Target, gamma-carboxymuconolactone decarboxylase from Liquorilactobacillus: MNKYENGLKIREAVIGKEASKLVSDSLADIAPILDQKTLLEFDEAKTRNILDMKQREMITITTLLTQGDTSNQLNIHIQGALNVGITRDEIIETFVHCLPYVGFPRVLNAVSVAKTVFGKNKHCE

Starting nanobody, numbered sequentially along the chain: QVQLQESGGGLVQPGGSLRLSCAASGSLSNLLRIGWYRQPPGKQREWVATINPGGNPDYADSVKGRFAISRDNAKNTVYLQMNDLKPEDTAVYYCNALSLGSDSWGQGTQVTVSS

Predicted starting complex, target first:
């Protein structure tokens, strides 16, 4: 299995098969190199094992919240957080914890995106 | 590297049921996914079912409604409940676990559906 195939396998496991395909499809006709680089990043994670996937996804959603203007990517990675076992309460608390560092508008926008993702998911224990 | 041990295979009549088990040597919470593949006689290995740490199962169309995957984190074990078995379900069933560091396979357990 080459690096791109492995990266795709990991990306699908984290963000879901449908979201992974949408990322690739959105880039195929204009910037396929960005899709390839994204897959390499997912493949590279297997060689850097200090952080587990819950830690990685929590950092990712925090970073996207902090940047702002990232609602599409934040949507994908909130679903990724759920897929790797972060709970809804943990996601909300992560965003609330950011409040003194990033301010209300960025936190409120992130919570709004989380609400959308939570509404698409059936409860699974 | 995670070690996987399957059990629960056997011979069963059409319409019968079996429960396969896959015991993992490490925590299931550290896996991106774990699940089952099968290899029918003379055919390529095919995906059957997976479950992620969030508890969301996914199934191949050929087994939806008949098979149910579940996990027991305390025992580090994943189960495949197979109901309404058909002769085409005859295969060696393999447990597969994906982590960031490895893609691990068990040795397989034979399921034979025959009258």
């Amino acid at each position: 299995m080459n690096k791109y195939e492995n990266g795709l396998k990991i990306r699908e496991a984290v963000i879901g098969k449908e979201a992974s395909k949408l990322v690739s499809d959105s880039l195929a006709d204009i910037a396929p190199i960005l899709d390839q680089k994204t897959l390499l990043e997912f493949d590279e994670a297997k060689t850097r094992n200090i952080l587990d996937m819950k830690q990685r996804e929590m950092i990712t959603i925090t970073t996207l919240l902090t940047q702002g203007d990232t609602s599409n990517q934040l949507n994908i990675h909130i679903q990724g957080a759920l897929n790797v076992g972060i709970t809804r309460d943990e996601i909300i608390e992560t965003f609330v914890h950011c409040l003194p560092y990033v301010g209300f508008p960025r936190v409120l926008n992130a919570v709004s995106v989380a609400k959308t993702v939570f509404g698409k998911n059936k409860h699974c224990e | 590297q995670v070690q996987l041990q399957e059990s629960g295979g056997g011979l069963v009549q059409p319409g019968g049921s079996l429960r396969l088990s896959c015991a993992a040597s490490g925590s299931l919470s550290n896996l991106l996914r774990i699940g089952w593949y099968r290899q029918p006689p003379g055919k390529q290995r095919e995906w059957v079912a997976t479950i992620n740490p969030g508890g969301n199962p996914d199934y191949a169309d050929s087994v939806k409604g008949r098979f149910a995957i579940s996990r027991d984190n305390a025992k580090n074990t994943v189960y495949l409940q197979m109901n309404d078995l058909k002769p085409e379900d005859t295969a060696v069933y393999y447990c597969n676990a994906l982590s960031l560091g490895s893609d691990s396979w068990g040795q397989g357990t034979q399921v034979t559906v025959s009258s």

Every structure and effect reported here was computed from a model of the complex rather than measured.

## Variant 1

The CDR2 edits p.Gly54Ser + p.Asn56Ile were predicted to destabilize the complex. Binder Gly54 had formed a backbone hydrogen bond with target Asn83, and binder Asn56 had rested against target Cys124. The variant could not be placed reliably, leaving the cause unclear. The starting design remained the parent sequence.

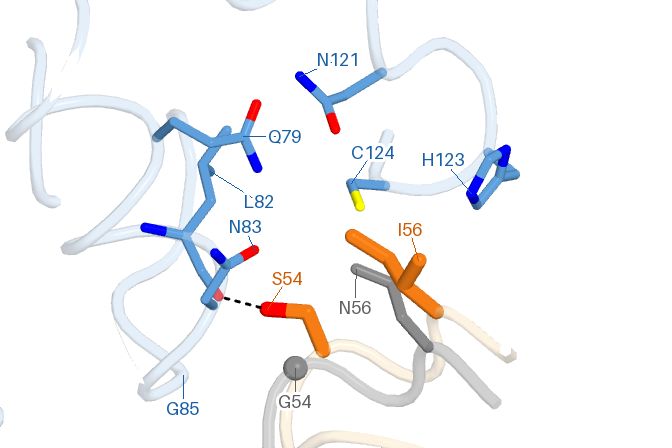
Edits p.Gly54Ser + p.Asn56Ile near target Asn83 and Cys124, with old side chains gray, new ones orange and target residues blue. Dashes in these pictures mark polar contacts in a single prediction; the text follows the consensus of the predictions, so the two can differ.

## Variant 2

Affinity was expected to rise with p.Pro53Ala + p.Asn56Tyr, which became the parent sequence. Binder Ala53 kept proline's contact with target Val84 and gained a backbone hydrogen bond to target Asn83, plausibly using the amide hydrogen that proline lacks. Binder Tyr56 extended beyond target Cys124 to Leu82, Asn83, Asn121 and His123. Either edit could have contributed.

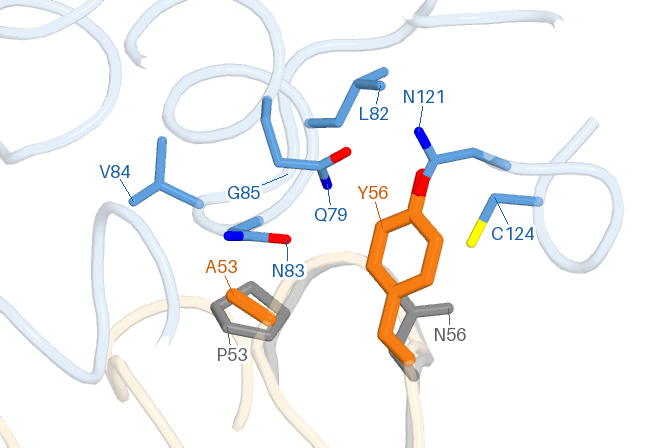
Edits p.Pro53Ala + p.Asn56Tyr beside target Leu82, Asn83, Val84 and Asn121.

## Variant 3

The pair p.Ala53Phe + p.Leu100Met was predicted to destabilize the complex strongly and was discarded. Binder Ala53 had sat against target Asn83 and Val84, and CDR3 Leu100 against target Ile10 and Met53. No dependable arrangement emerged; phenylalanine may have been too bulky, but its effect was not separated from methionine's.

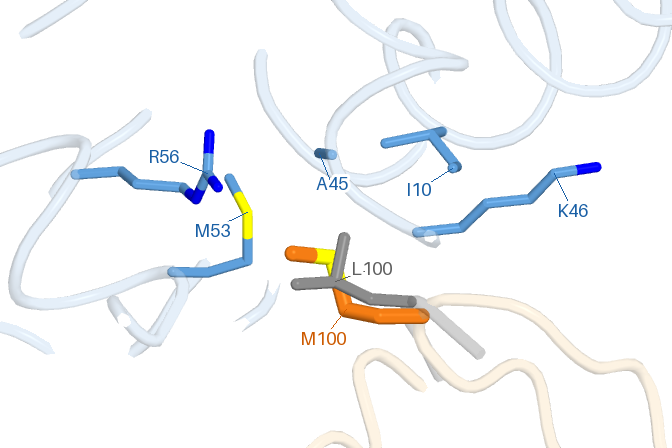
Edit p.Leu100Met, overlaid on the parent's pose, near target Ile10 and Met53.

## Variant 4

Alone, p.Gly54Asn was expected to reduce affinity sharply, and it was not kept. The binder's placement became uncertain. Glycine, which had hydrogen-bonded to the backbone of target Asn83, may have permitted a close approach or a loop conformation difficult for larger residues.

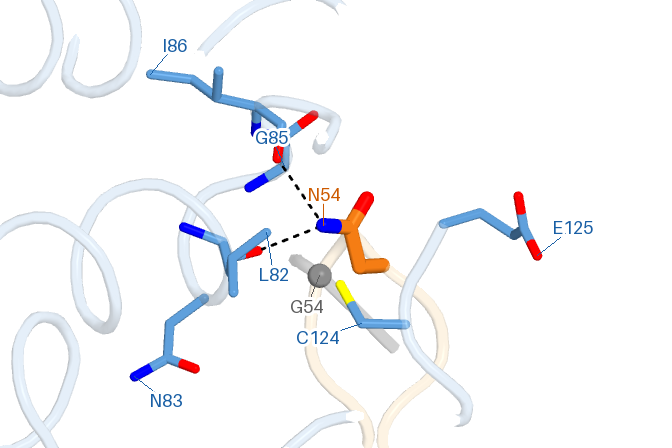
Edit p.Gly54Asn near target Leu82, Asn83 and Gly85.

## Variant 5

Marked destabilization was predicted for p.Ala53Pro + p.Leu100Tyr, leaving the parent sequence unchanged. Proline removed the backbone donor at binder position 53, while tyrosine put a large ring where leucine had met target Ile10 and Met53. The model was too uncertain to show which mattered.

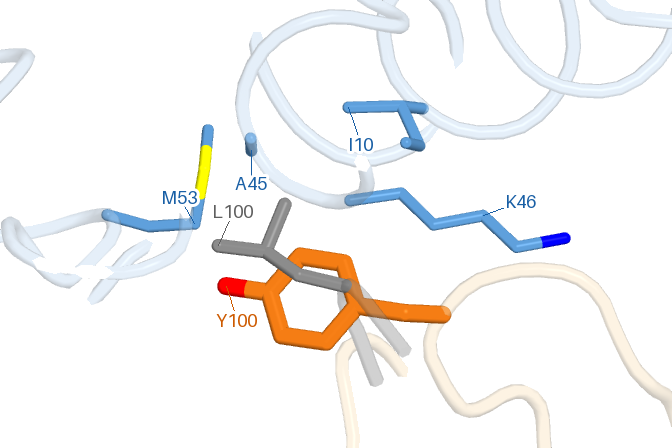
Edit p.Leu100Tyr near target Ile10, Ala45 and Met53.

## Variant 6

The combination p.Ala53Val + p.Tyr56Asn was expected to reduce affinity greatly and was rejected. It yielded no trustworthy geometry. Branched valine might have crowded target Asn83 and Val84, and asparagine probably could not cover the patch that tyrosine had spanned, including target Leu82 and Asn121.

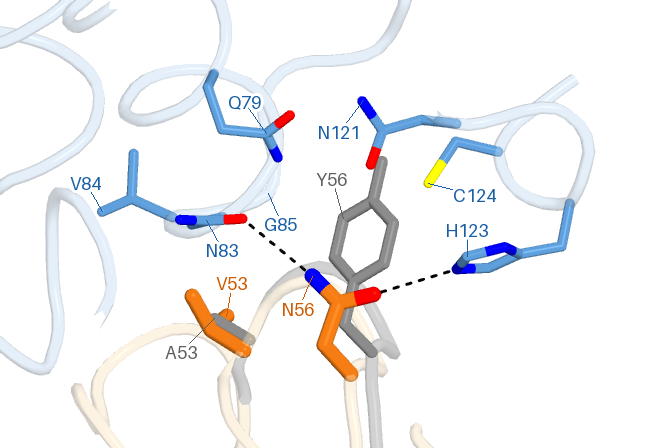
Edits p.Ala53Val + p.Tyr56Asn near target Asn83, Val84 and Asn121.

## Variant 7

The single CDR2 edit p.Asn52Tyr was predicted to stabilize the complex and joined the parent sequence. Binder residue 52 gave up its hydrogen bond to target Asn83 but still lay against it, and now also reached target Ala13. Binder Arg33, Trp47 and Asp103 gained packing against target Ala13, Lys17 and Lys9, respectively. Broader contact apparently outweighed the lost bond.

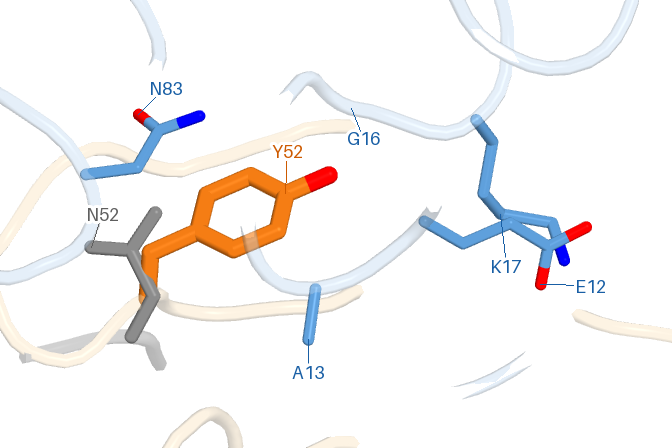
Edit p.Asn52Tyr with target Ala13, Lys17 and Asn83.

## Variant 8

A large reduction in affinity was expected from p.Tyr56Leu + p.Asp103Ile, which was dropped. The edits removed the binder's ring against target Leu82, Asn121 and Cys124 and its CDR3 salt bridge to target Lys9. Either loss could have mattered, as the new interface could not be modelled reliably.

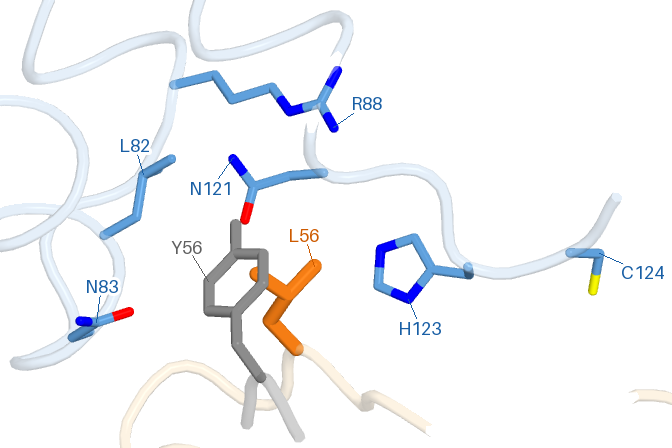
Edit p.Tyr56Leu near target Leu82, Asn121 and Cys124.

## Variant 9

Together, p.Tyr56Val + p.Leu100Glu were predicted to destabilize the complex severely and were not adopted. Binder Val56 touched target Leu82, Asn83 and Cys124 but missed Asn121. Binder Glu100 traded packing against target Ile10, Ala45 and Met53 for a salt bridge with Lys46. Binder Pro57 gained target His123, while binder Leu32 and Arg33 lost target Ile10 and Ala13, respectively. The new charge pair seemed a poor substitute for nonpolar contact.

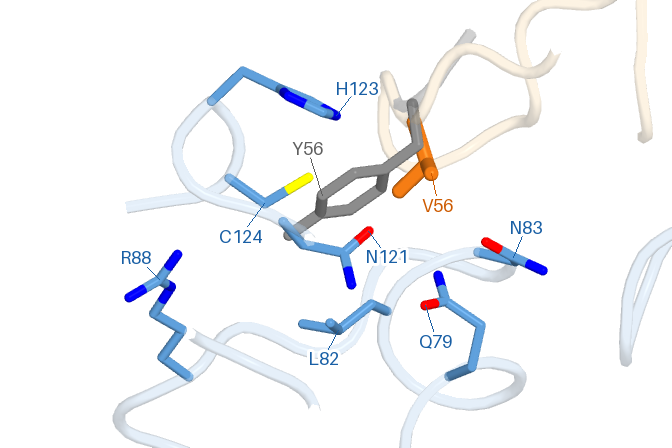
Edit p.Tyr56Val near target Leu82, Asn83, Asn121 and Cys124.

## Variant 10

The reversions p.Tyr52Asn + p.Ala53Pro were expected to reduce affinity substantially, so the parent sequence stood. Binder Asn52 regained its hydrogen bond to target Asn83, but Pro53 lost its own. The packing gained in variant 7 against target Ala13, Lys17 and Lys9 disappeared. Added contacts from binder Tyr56 to target Asn83 and His123 evidently did not compensate.

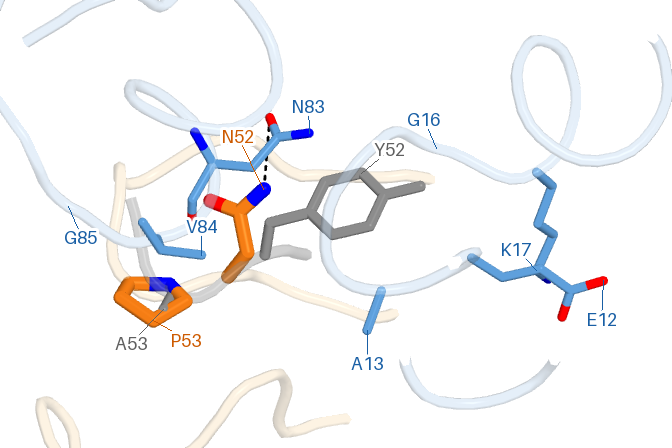
Edits p.Tyr52Asn + p.Ala53Pro near target Ala13, Asn83 and Val84.

## Variant 11

In CDR3, p.Leu100Trp + p.Asp103Asn was predicted to destabilize the complex heavily and was set aside. No convincing placement was found. Tryptophan may have overfilled leucine's site among target Ile10, Ala45 and Met53, and neutral asparagine could not preserve the salt bridge to target Lys9.

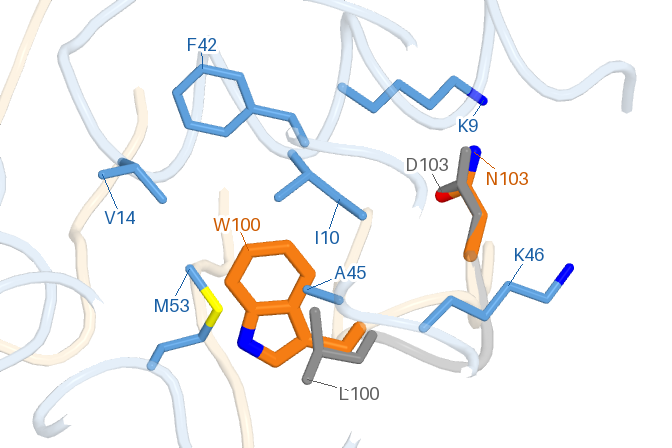
Edits p.Leu100Trp + p.Asp103Asn, overlaid on the parent's pose, near target Lys9, Ile10 and Met53.

## Variant 12

Affinity was expected to fall steeply with p.Gly54Arg + p.Gly55Ile, and both glycines were retained. Binder Gly54 had bonded to target Asn83, whereas Gly55 had only grazed target Glu125. The variant's position was unresolved, consistent with bulky side chains disturbing a tight CDR2 turn.

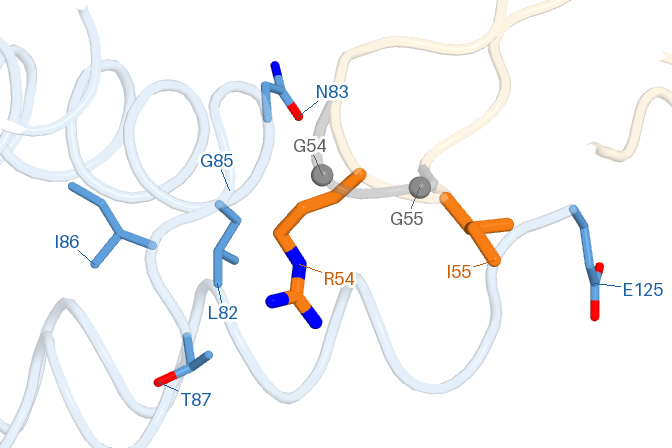
Edits p.Gly54Arg + p.Gly55Ile near target Asn83, Gly85 and Glu125.

## Variant 13

The CDR3 edits p.Leu98Gln + p.Leu100Gln were predicted to destabilize the complex greatly and were not carried forward. Binder Leu98 had lain against target Lys9, and Leu100 against target Ile10, Ala45 and Met53. Polar amides probably suited these surfaces less well, although no reliable model showed this directly.

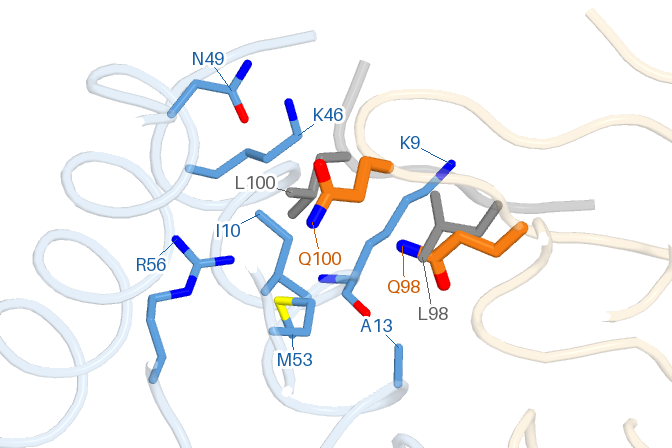
Edits p.Leu98Gln + p.Leu100Gln near target Lys9, Ile10 and Met53.

## Variant 14

For p.Arg33Asn + p.Leu98His, much reduced affinity was expected, and the parent sequence was kept. The binder's CDR1 Arg33 had contacted target Ala13, and its Leu98 target Lys9. With the variant's orientation uncertain, the contacts did not explain the result.

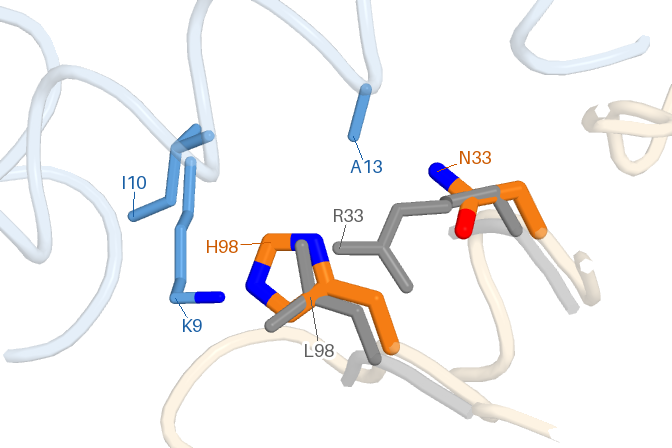
Edits p.Arg33Asn + p.Leu98His near target Lys9 and Ala13.

## Variant 15

The pair p.Arg33Ala + p.Asp58Glu was predicted to stabilize the complex strongly and became the parent sequence. In CDR2, Asp58 had only brushed target Lys17. The longer Glu58 packed against target Gly16, Lys17 and Glu18 and hydrogen-bonded to the backbone of the latter two, despite Glu18's like charge. Binder Tyr37 and Tyr52 also gained hydrogen bonds to target Lys17.

Binder Ala33 scarcely reached target Ala13, and packing was lost between binder Leu32 and target Met53 and between binder Asp103 and target Lys9. Removing arginine may have relieved crowding or repulsion near target Lys9, but neither edit was tested alone.

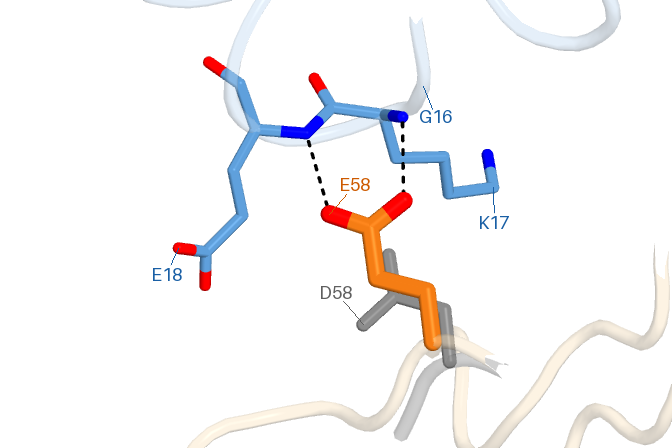
Edit p.Asp58Glu beside target Gly16, Lys17 and Glu18.

## Variant 16

Combining p.Gly54Asn + p.Leu100Tyr was expected to reduce affinity sharply, and neither was retained. The edits altered the binder's contacts with target Asn83 and with target Ile10, Ala45 and Met53, and no credible arrangement resulted. Asparagine alone had been unfavorable in variant 4, so tyrosine's share remained unknown.

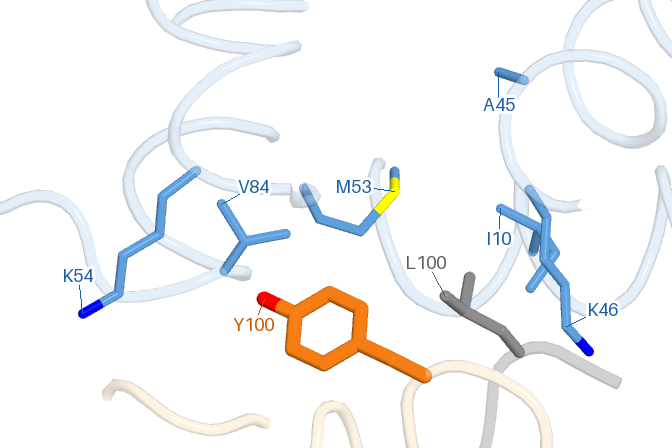
Edit p.Leu100Tyr near target Ile10, Ala45 and Met53.

## Final design and target preferences

Variant 15 was the best design overall. It carried p.Arg33Ala + p.Asn52Tyr + p.Pro53Ala + p.Asn56Tyr + p.Asp58Glu, had a confidently modelled interface, and was expected to enhance affinity greatly over the start.

Final sequence: QVQLQESGGGLVQPGGSLRLSCAASGSLSNLLAIGWYRQPPGKQREWVATIYAGGYPEYADSVKGRFAISRDNAKNTVYLQMNDLKPEDTAVYYCNALSLGSDSWGQGTQVTVSS

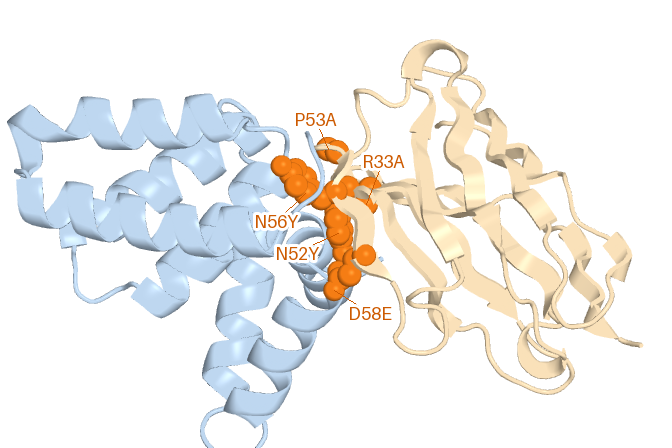
The final complex, with the target pale blue, the binder pale orange and side chains differing from the start as orange spheres.

The predictions favored a CDR2 with small residues, Ala53 and Gly54, bonding to the backbone of target Asn83. Aromatic residues flanked them: Tyr52 reached target Ala13, Gly16 and Lys17, and Tyr56 covered target Leu82 and Asn121. Alongside a small Ala33, the binder's long, acidic Glu58 engaged the target backbone at Lys17 and Glu18. Framework Tyr37 and Trp47 met target Lys17, and framework Lys64 paired with target Glu18.

In CDR3, the models favored nonpolar Leu100 against target Ile10, Ala45 and Met53, with Leu98 and acidic Asp103 at target Lys9. They argued against adding a side chain at binder position 54, enlarging Ala53, shrinking either CDR2 tyrosine, or replacing the CDR3 leucines or aspartate. Only the effects of p.Asn52Tyr and p.Gly54Asn were tested singly, so the other preferences were less certain.